Engineer: The target is an HTH cro/C1-type domain-containing protein from Lactobacillus: MEINPYNEIKAWMVLNNVKQKDFAKSLGISTNFLNRKLNRRNTDFTLSEARKLTQDYGFPMRYFFENKVPLKERKEKA

The starting antibody Fv, with each chain numbered sequentially, is: VH: QVQLVQSGAEVKKPGASVKVSCETSGYTLIDYAISWVRQAPGHGLEWMGWIIPKTGKINYAQKLQGRVTMTTDTSTSTAYMELRSLRSDDTAVYYCARIFYYNLYAPYWGQGTLVTVSS VL: DIQMTQSPSSVSASVGDRVTITCRASQGIDDWLAWFQHKPGKAPKLLIYAASSLASGVPSRFSGSGSGTDFTLTISSLQPEDFATYYCQQTDELPLTFGQGTRLEIK

Folding the sequences together gives this model.
Amino acid sequence: MEINPYNEIKAWMVLNNVKQKDFAKSLGISTNFLNRKLNRRNTDFTLSEARKLTQDYGFPMRYFFENKVPLKERKEKA
Amino acid sequence: QVQLVQSGAEVKKPGASVKVSCETSGYTLIDYAISWVRQAPGHGLEWMGWIIPKTGKINYAQKLQGRVTMTTDTSTSTAYMELRSLRSDDTAVYYCARIFYYNLYAPYWGQGTLVTVSS
Amino acid sequence: DIQMTQSPSSVSASVGDRVTITCRASQGIDDWLAWFQHKPGKAPKLLIYAASSLASGVPSRFSGSGSGTDFTLTISSLQPEDFATYYCQQTDELPLTFGQGTRLEIK
């Protein structure tokens, strides 16, 4: 069983130049603790935290649930 | 088939501007960010910035802030990069690249546009 | 800004050799590291993304490894068409940055 970091959220953050410290401030936690949640290192986001981040920043809530797909390039329709 | 086709080579004098086009096909332009990268002769690759067509959000490399403008025209599926107040050290090959959503890697690149700035 | 430092700056090798190129990030970037091959007159070609994932259509002789700050690109059996300059790129934080490049020459 593999636990993957929240790569879609991390990509969204870079694309929008949103730093991990900004997410940490929104949740009232340390940047270190946020980094562990983003990488799913012995912790995760609560549903309340997930809702707050999606409300504050506007990325899709599904990014918290669909983060198990390989990091390979996805096929595109020809 | 995803394809990025750039405009042709340009020769410019110092102080002029250049606008490089990147016509995309095989995908919907609004769905992916377009990155611009350049390489001066004898140097490595340099990221210039990107534009996210869906939101209109743009990030420029700090050293180019104030001299560069990136835009898109979704009706023609074309991205543009304009660099103003050209200097001789802006001589480079300029590339557009499509950013893939996961891990932000770039599998698709334009063929490159040589811009030569000489007096 | 995250500085990416490649080593060596250049290497000469023979067809069939195993070649290893390294890339070091100035801070942890997890596995958000890509490798590109760049030949004169051509667009850069993506070889590896996410530190170790082989890009579509890239020969299996190319492999990547590492996480955090230290990364390696390996070509297991060098071919004549592998003459190029190789770049690592971090995608963890803006501005996106490339290593300075490693020039691979075939003896």
């Amino acid at each position: 069983m593999e636990i993957n970091p929240y790569n879609e959220i991390k990509a969204w953050m870079v694309l929008n130049n949103v730093k991990q410290k900004d997410f940490a401030k929104s949740l009232g936690i340390s940047t270190n603790f946020l980094n562990r949640k983003l990488n799913r290192r012995n912790t995760d986001f609560t549903l309340s935290e997930a809702r707050k981040l999606t409300q504050d920043y506007g990325f899709p809530m599904r990014y918290f649930f669909e983060n198990k797909v390989p990091l390979k390039e996805r096929k595109e329709k020809a | 088939q995803v394809q990025l086709v750039q405009s042709g080579a340009e020769v410019k004098k110092p102080g002029a501007s250049v606008k490089v086009s990147c016509e995309t096909s095989g995908y919907t332009l609004i769905d992916y960010a377009i990155s611009w990268v350049r390489q001066a002769p004898g140097h490595g690759l340099e990221w210039m910035g990107w534009i996210i067509p869906k939101t209109g959000k743009i990030n420029y490399a700090q050293k180019l802030q104030g001299r560069v403008t990136m835009t898109t025209d979704t009706s023609t599926s074309t991205a543009y990069m304009e660099l103003r107040s050209l200097r001789s050290d802006d001589t480079a090959v300029y590339y557009c690249a499509r950013i893939f959503y996961y891990n932000l890697y770039a599998p698709y690149w334009g063929q490159g546009t040589l811009v030569t700035v000489s007096s | 800004d995250i500085q990416m430092t490649q080593s060596p700056s250049s290497v000469s090798a023979s067809v069939g050799d195993r070649v290893t190129i390294t890339c070091r990030a100035s801070q942890g970037i997890d596995d958000w590291l890509a490798w590109f091959q760049h030949k004169p007159g051509k667009a850069p070609k993506l070889l590896i993304y996410a530190a170790s994932s082989l890009a579509s259509g890239v020969p299996s002789r190319f492999s990547g490894s590492g996480s955090g700050t230290d990364f390696t690109l390996t070509i297991s059996s060098l071919q004549p068409e592998d003459f190029a300059t190789y770049y690592c790129q971090q995608t963890d934080e803006l501005p996106l940055t490339f290593g300075q490049g490693t020039r691979l020459e075939i003896k």

Analyst: All structures and changes in binding here are computed, not measured.

Engineer: The first step is heavy-chain Y105V/Y108F. What happens?

Analyst: It ranks lower than the start. In CDR-H3, Y105 grazes the target's L71, E73 and R74, and Y108 rests against its E76. Both mutations remove a hydroxyl near charged residues, which may matter, but the variant cannot be placed reliably.

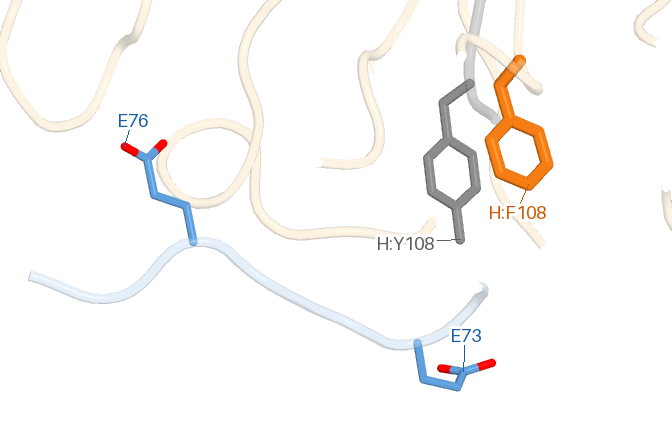
Heavy-chain Y108F beside E73 and E76, with the old side chain gray, the new one orange and target residues blue. These views use one predicted model apiece and draw its polar contacts as dashes; the text counts only contacts that most of the models share.

Engineer: What about light-chain L94R alone?

Analyst: Predicted binding is greatly reduced. This CDR-L3 leucine lies against the target's V14 and N17. No dependable pose emerges for arginine, but a long, charged side chain probably suits the valine surface poorly.

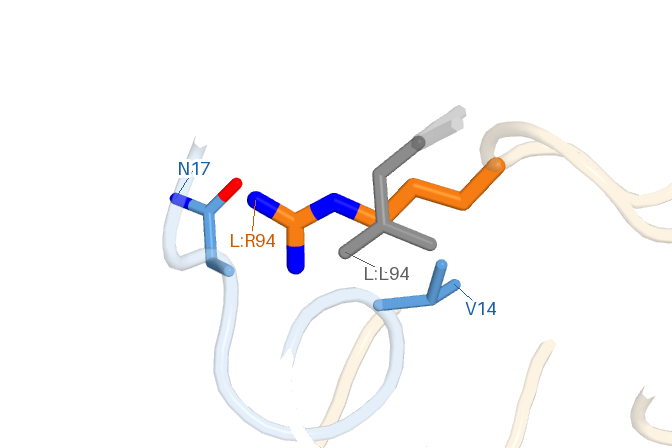
Light-chain L94R with the target's V14 and N17.

Engineer: And heavy-chain L104I with light-chain D30Y/S56Y?

Analyst: That ranks far lower, with an uncertain pose. Heavy-chain L104 covers the target's A11, V14 and L15, light-chain D30 forms a salt bridge with its K10, and S56 has no steady contact. Tyrosine cannot keep that bridge, though the mutations' effects cannot be separated.

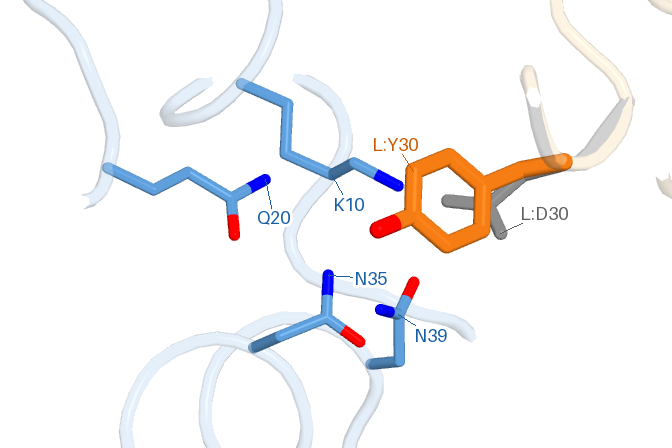
Light-chain D30Y, laid onto the earlier pose, near the target's K10, Q20, N35 and N39.

Engineer: How does heavy-chain K57P/L104F fare?

Analyst: It is expected to be a much weaker binder. K57 in CDR-H2 leans on the target's N16. Proline could distort that loop, or phenylalanine could crowd the patch under L104; without a trustworthy pose, both remain guesses.

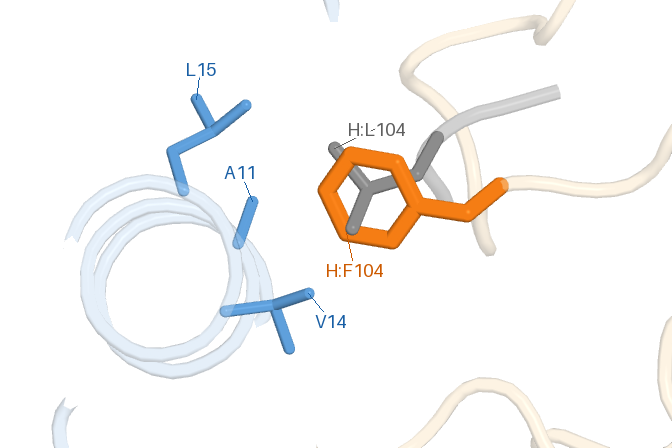
Heavy-chain L104F with the target's A11, V14 and L15.

Engineer: Next is heavy-chain Y105N/P107N with light-chain D31I.

Analyst: Predicted binding is essentially unchanged, so the start remains the running best. The asparagines brush the target's K77 and E76, while I31 makes no steady contact. The pose shifts, and light-chain D30 trades the target's K10 for R41. Heavy-chain K57 loses its contact, but light-chain D92 gains a backbone hydrogen bond with the target's K10, so gains may offset losses.

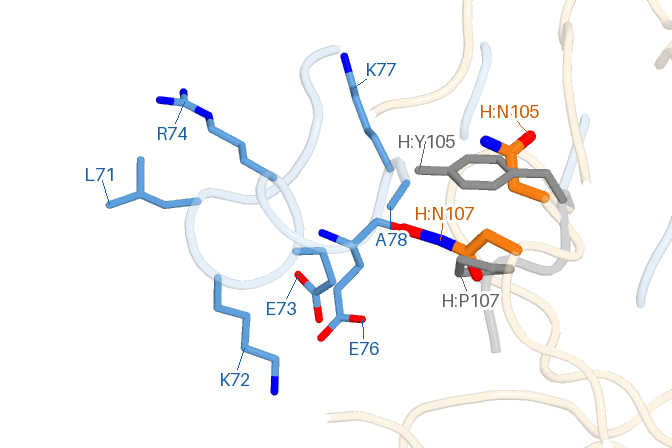
Heavy-chain Y105N/P107N near the target's E73, R74, E76 and K77.

Engineer: What comes of heavy-chain Y102F with light-chain L94A?

Analyst: Predicted affinity is far lower, and the placement is unreliable. Y102, which lies against the target's R74, loses only a hydroxyl, while alanine removes most of the side chain meeting the target's V14 and N17. Given L94R, I suspect the alanine, though it isn't isolated.

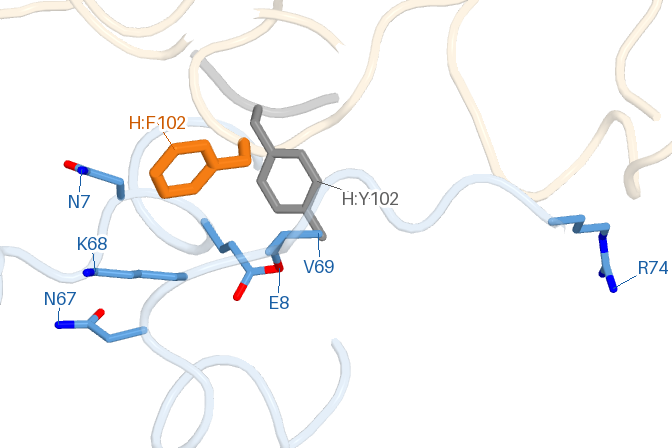
Heavy-chain Y102F near the target's E8, V69 and R74.

Engineer: And heavy-chain I52W with light-chain D30W?

Analyst: The pair ranks much lower and yields no credible pose. I52 in CDR-H2 touches the target's L15, where tryptophan may be too bulky. Replacing D30 again removes the charge that pairs with the target's K10.

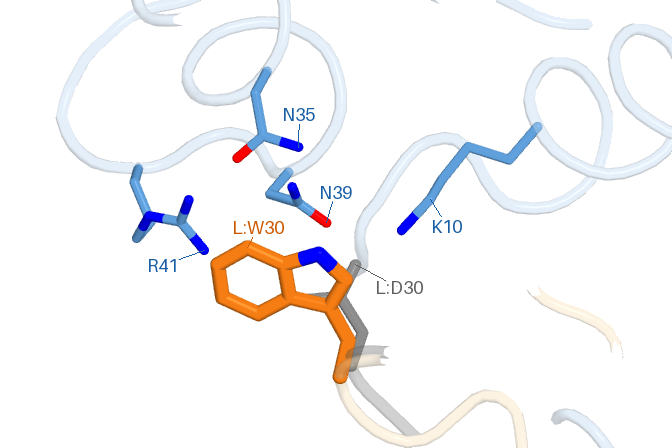
Light-chain D30W, laid onto the earlier pose, near the target's K10, N35, N39 and R41.

Engineer: What about heavy-chain A33V/Y102L/L104P?

Analyst: It ranks about level. V33, like alanine, just reaches the target's L15. L102 leaves the target's R74 to graze N7 and A11, and P104 keeps only a light touch on V14. Heavy-chain K57 gains a hydrogen bond to the target's N16, perhaps compensating. Evidently neither Y102 nor L104 is indispensable.

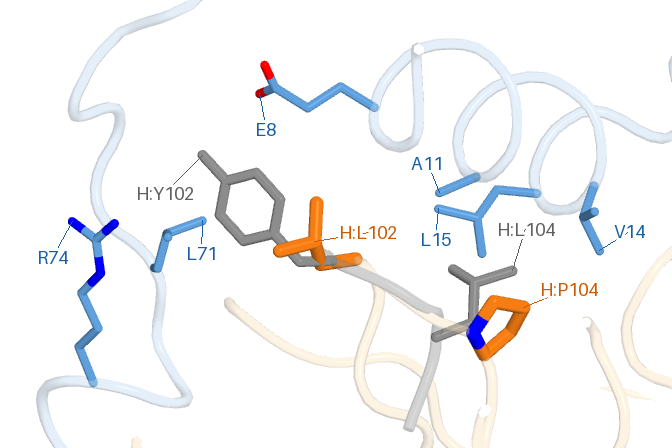
Heavy-chain Y102L/L104P near the target's A11, V14, L15 and R74.

Engineer: Now light-chain E93R on its own.

Analyst: Predicted binding is sharply reduced. E93 only skims the target's V14 and K19, but reversing its charge beside a lysine plausibly creates repulsion. The variant's pose is too uncertain to confirm that.

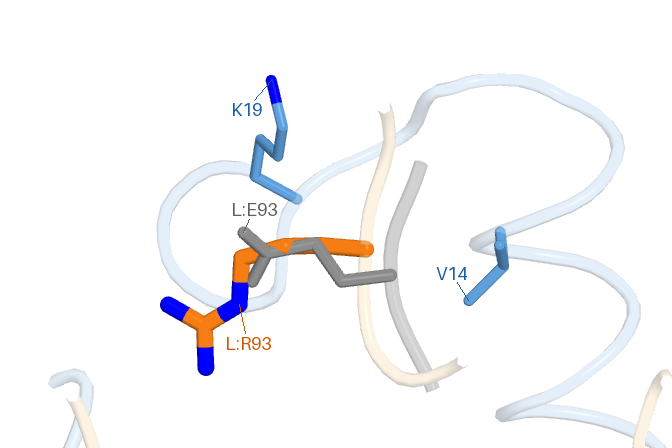
Light-chain E93R with the target's V14 and K19.

Engineer: How about heavy-chain Y101I/Y102S?

Analyst: The model expects a weaker binder. Y101 sits against the target's L15, whereas isoleucine meets E8, A11, W12 and Y63 in a shifted pose. S102 has no steady contact, and heavy-chain R98 loses its salt bridge to the target's E76. Those losses may outweigh the new packing.

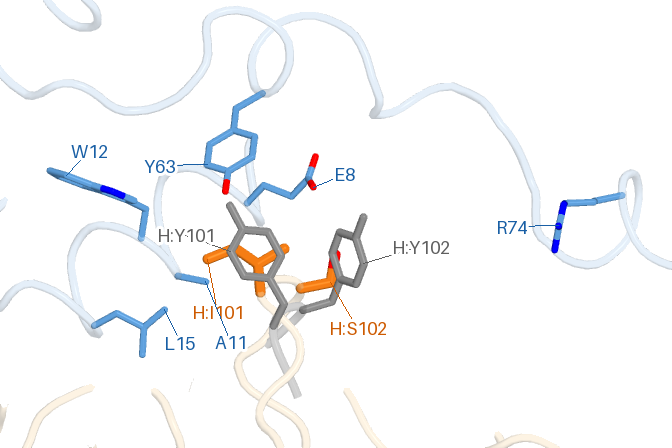
Heavy-chain Y101I/Y102S near the target's E8, A11, W12, L15, Y63 and R74.

Engineer: Then heavy-chain F100D with light-chain T91S/L94A?

Analyst: It ranks lower, without a reliable pose. F100 lies along the target's E73 and R74, and T91 grazes its V14. L94A again accompanies a drop, but this step cannot assign blame.

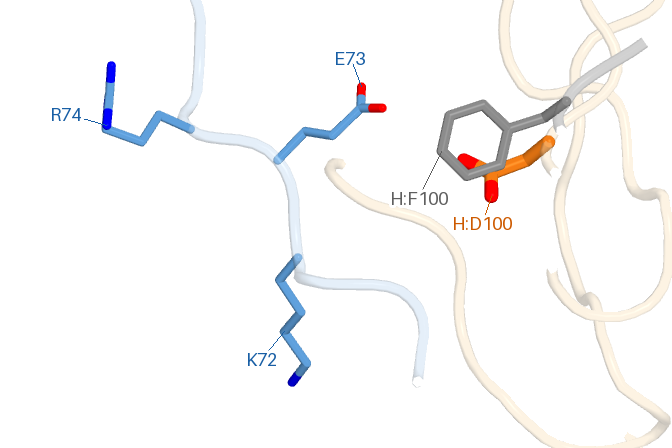
Heavy-chain F100D near the target's K72, E73 and R74.

Engineer: What does heavy-chain Y101R/N103D do?

Analyst: Predicted affinity stays about the same. R101 only brushes the target's A11 and L15, loosening the tyrosine's contact. Position 103 goes from grazing the target's N7 to a salt bridge with R74, which may balance that.

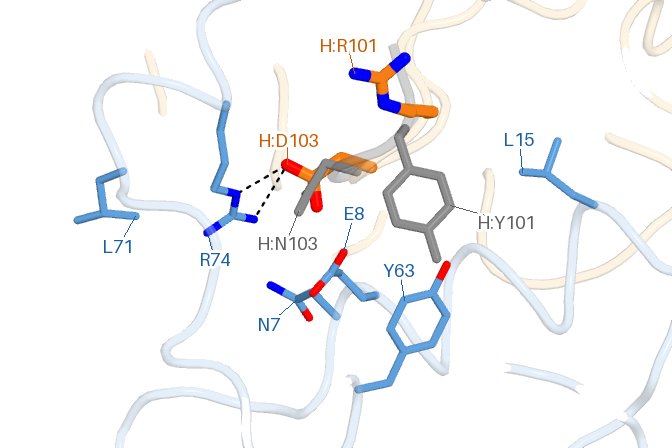
Heavy-chain Y101R/N103D near the target's N7, L15 and R74.

Engineer: And heavy-chain N59L?

Analyst: Predicted binding is reduced. This CDR-H2 asparagine lightly touches the target's L15 and N17. Leucine sits more firmly against N17, but cannot hydrogen-bond with it through its side chain. The bridge from heavy-chain R98 to the target's E76 also disappears, a possible cost.

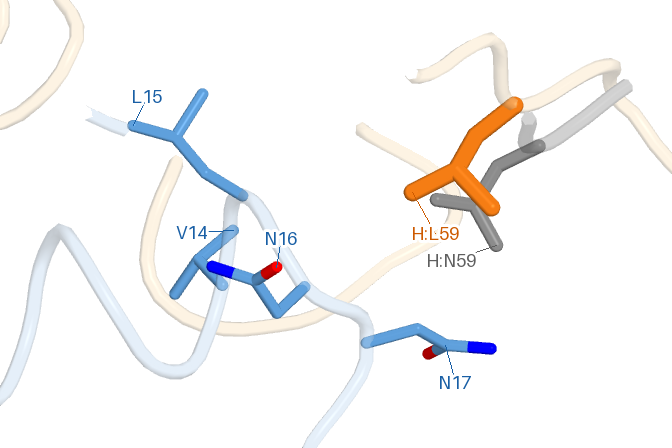
Heavy-chain N59L with the target's L15, N16 and N17.

Engineer: Next comes heavy-chain A33L/N103Y.

Analyst: It ranks higher and becomes the running best. Both larger side chains turn glancing contacts into packing, L33 against the target's L15 and Y103 against its N7. Heavy-chain R98 gains a salt bridge to the target's E73, and Y101 gains contact with A11 and a hydrogen bond to E8's backbone. Heavy-chain I52 and L104 lose the target's L15. Better filling may explain the gain, but neither mutation is isolated.

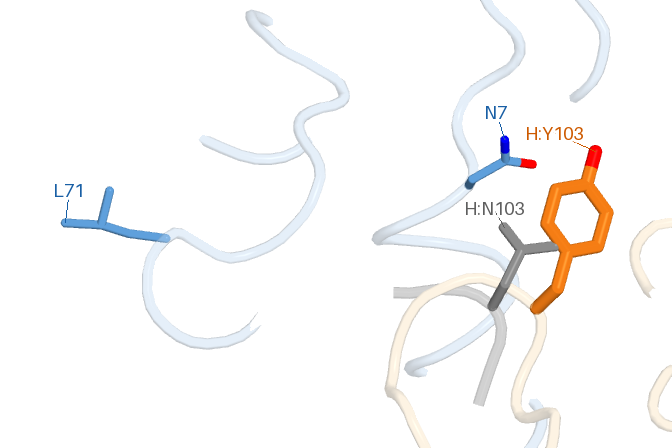
Heavy-chain N103Y with the target's N7 and L71.

Engineer: On that design, what about light-chain D92N?

Analyst: Predicted binding is improved, so it is carried forward. Asparagine skims the target's K10, V14 and Q20 just as aspartate does, while heavy-chain L104 regains the target's L15. The local contacts don't explain why removing this charge helps.

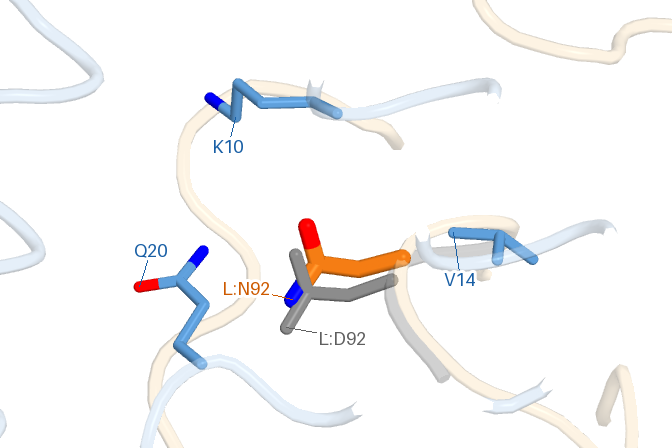
Light-chain D92N with the target's K10, V14 and Q20.

Engineer: And heavy-chain Y103F/Y105G?

Analyst: It ranks about even with the running best, which stays. F103 still meets the target's N7, suggesting the ring matters more than the hydroxyl. Glycine gives up Y105's hydrogen bond to the target's K77, and heavy-chain F100 leaves the target's E73, at little apparent cost.

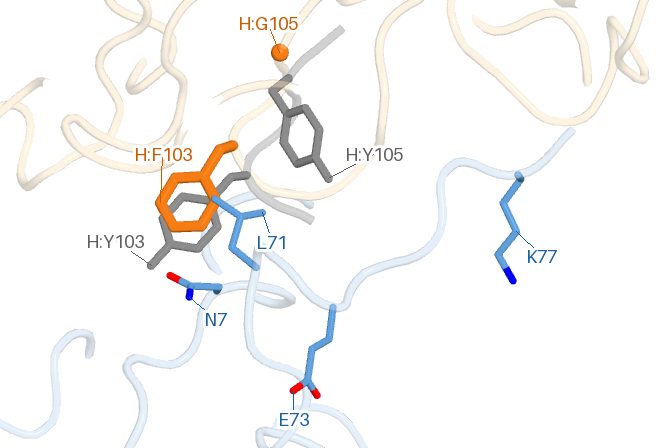
Heavy-chain Y103F/Y105G near the target's N7, L71, E73 and K77.

Engineer: What about heavy-chain D31N/Y101H/Y102R?

Analyst: Predicted binding is roughly unchanged, and nothing is kept. Position 31 stays out of steady contact. H101 loses the tyrosine's packing and its hydrogen bonds to the target's E8 and W12 backbone, merely grazing A11. Position 102, previously against the target's V69 and P70, keeps V69 and forms a salt bridge with E8. That and new contacts from neighboring loop residues may offset the loss.

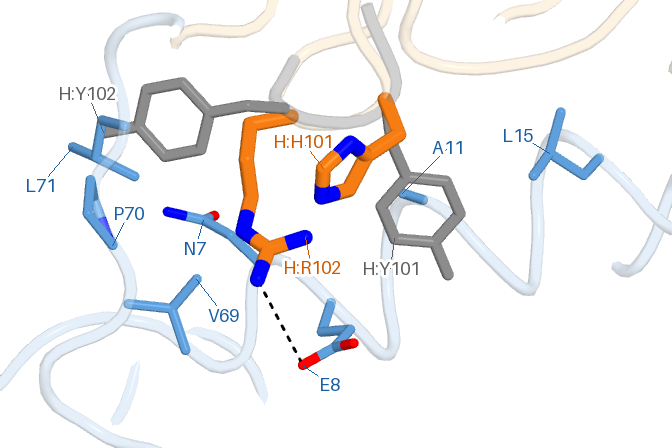
Heavy-chain Y101H/Y102R near the target's E8, A11, L15, V69 and P70.

Engineer: How does heavy-chain I30L/L33V/F100D fare?

Analyst: It is expected to be a stronger binder and becomes the running best. Position 30 has no steady contact either way, V33 loosens the contact with the target's L15, and D100 gives up phenylalanine's packing against the target's E73 and K77. Heavy-chain Y101 also loses the target's E8 and A11. These losses don't explain the gain, and no single mutation can take credit.

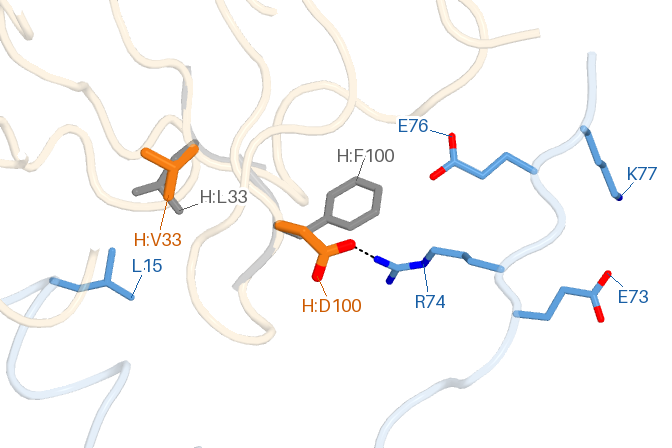
Heavy-chain L33V/F100D near the target's L15, E73, R74, E76 and K77.

Engineer: Which design is best overall?

Analyst: That last one, which ranks far higher than the start and has a confidently predicted interface. It carries heavy-chain I30L/A33V/F100D/N103Y and light-chain D92N: VH: QVQLVQSGAEVKKPGASVKVSCETSGYTLLDYVISWVRQAPGHGLEWMGWIIPKTGKINYAQKLQGRVTMTTDTSTSTAYMELRSLRSDDTAVYYCARIDYYYLYAPYWGQGTLVTVSS VL: DIQMTQSPSSVSASVGDRVTITCRASQGIDDWLAWFQHKPGKAPKLLIYAASSLASGVPSRFSGSGSGTDFTLTISSLQPEDFATYYCQQTNELPLTFGQGTRLEIK

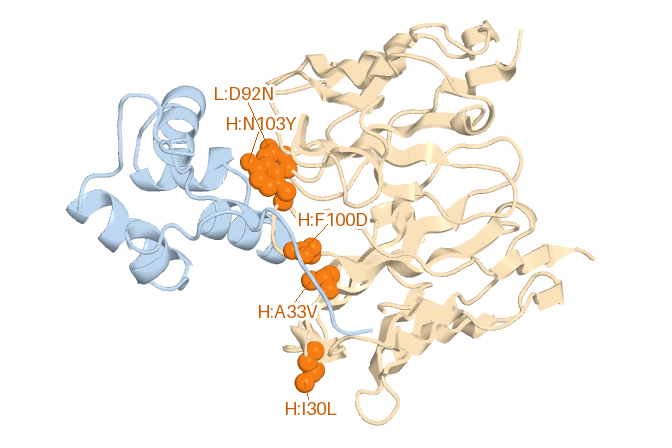
The final complex, with the target pale blue, the binder pale orange and side chains that differ from the start as orange spheres.

Engineer: So what does this target want from a binder?

Analyst: The predictions favor nonpolar and aromatic cover over its helical A11, V14 and L15, supplied by heavy-chain W50, I52, Y101 and L104 and light-chain W32 and L94. They also favor a ring at heavy-chain 103 against the target's N7. At the edges, heavy-chain K57 hydrogen-bonds to the target's N16, and the more replaceable Y102 meets its P70.

Acidic side chains appear to suit the target's lysines. Light-chain D30 pairs with K10 and hydrogen-bonds to N35 and N39, while light-chain E93 lies against K19. At light-chain 92, however, neutral asparagine is preferred. Packing against the target's E73 to K77 stretch seems dispensable.

The clearest things to avoid are arginine at light-chain 93 or 94 and leucine at heavy-chain 59. Alanine at light-chain 94, aromatics at light-chain 30, and extra bulk at heavy-chain 52 or 104 also look unfavorable, though they appear only alongside other mutations.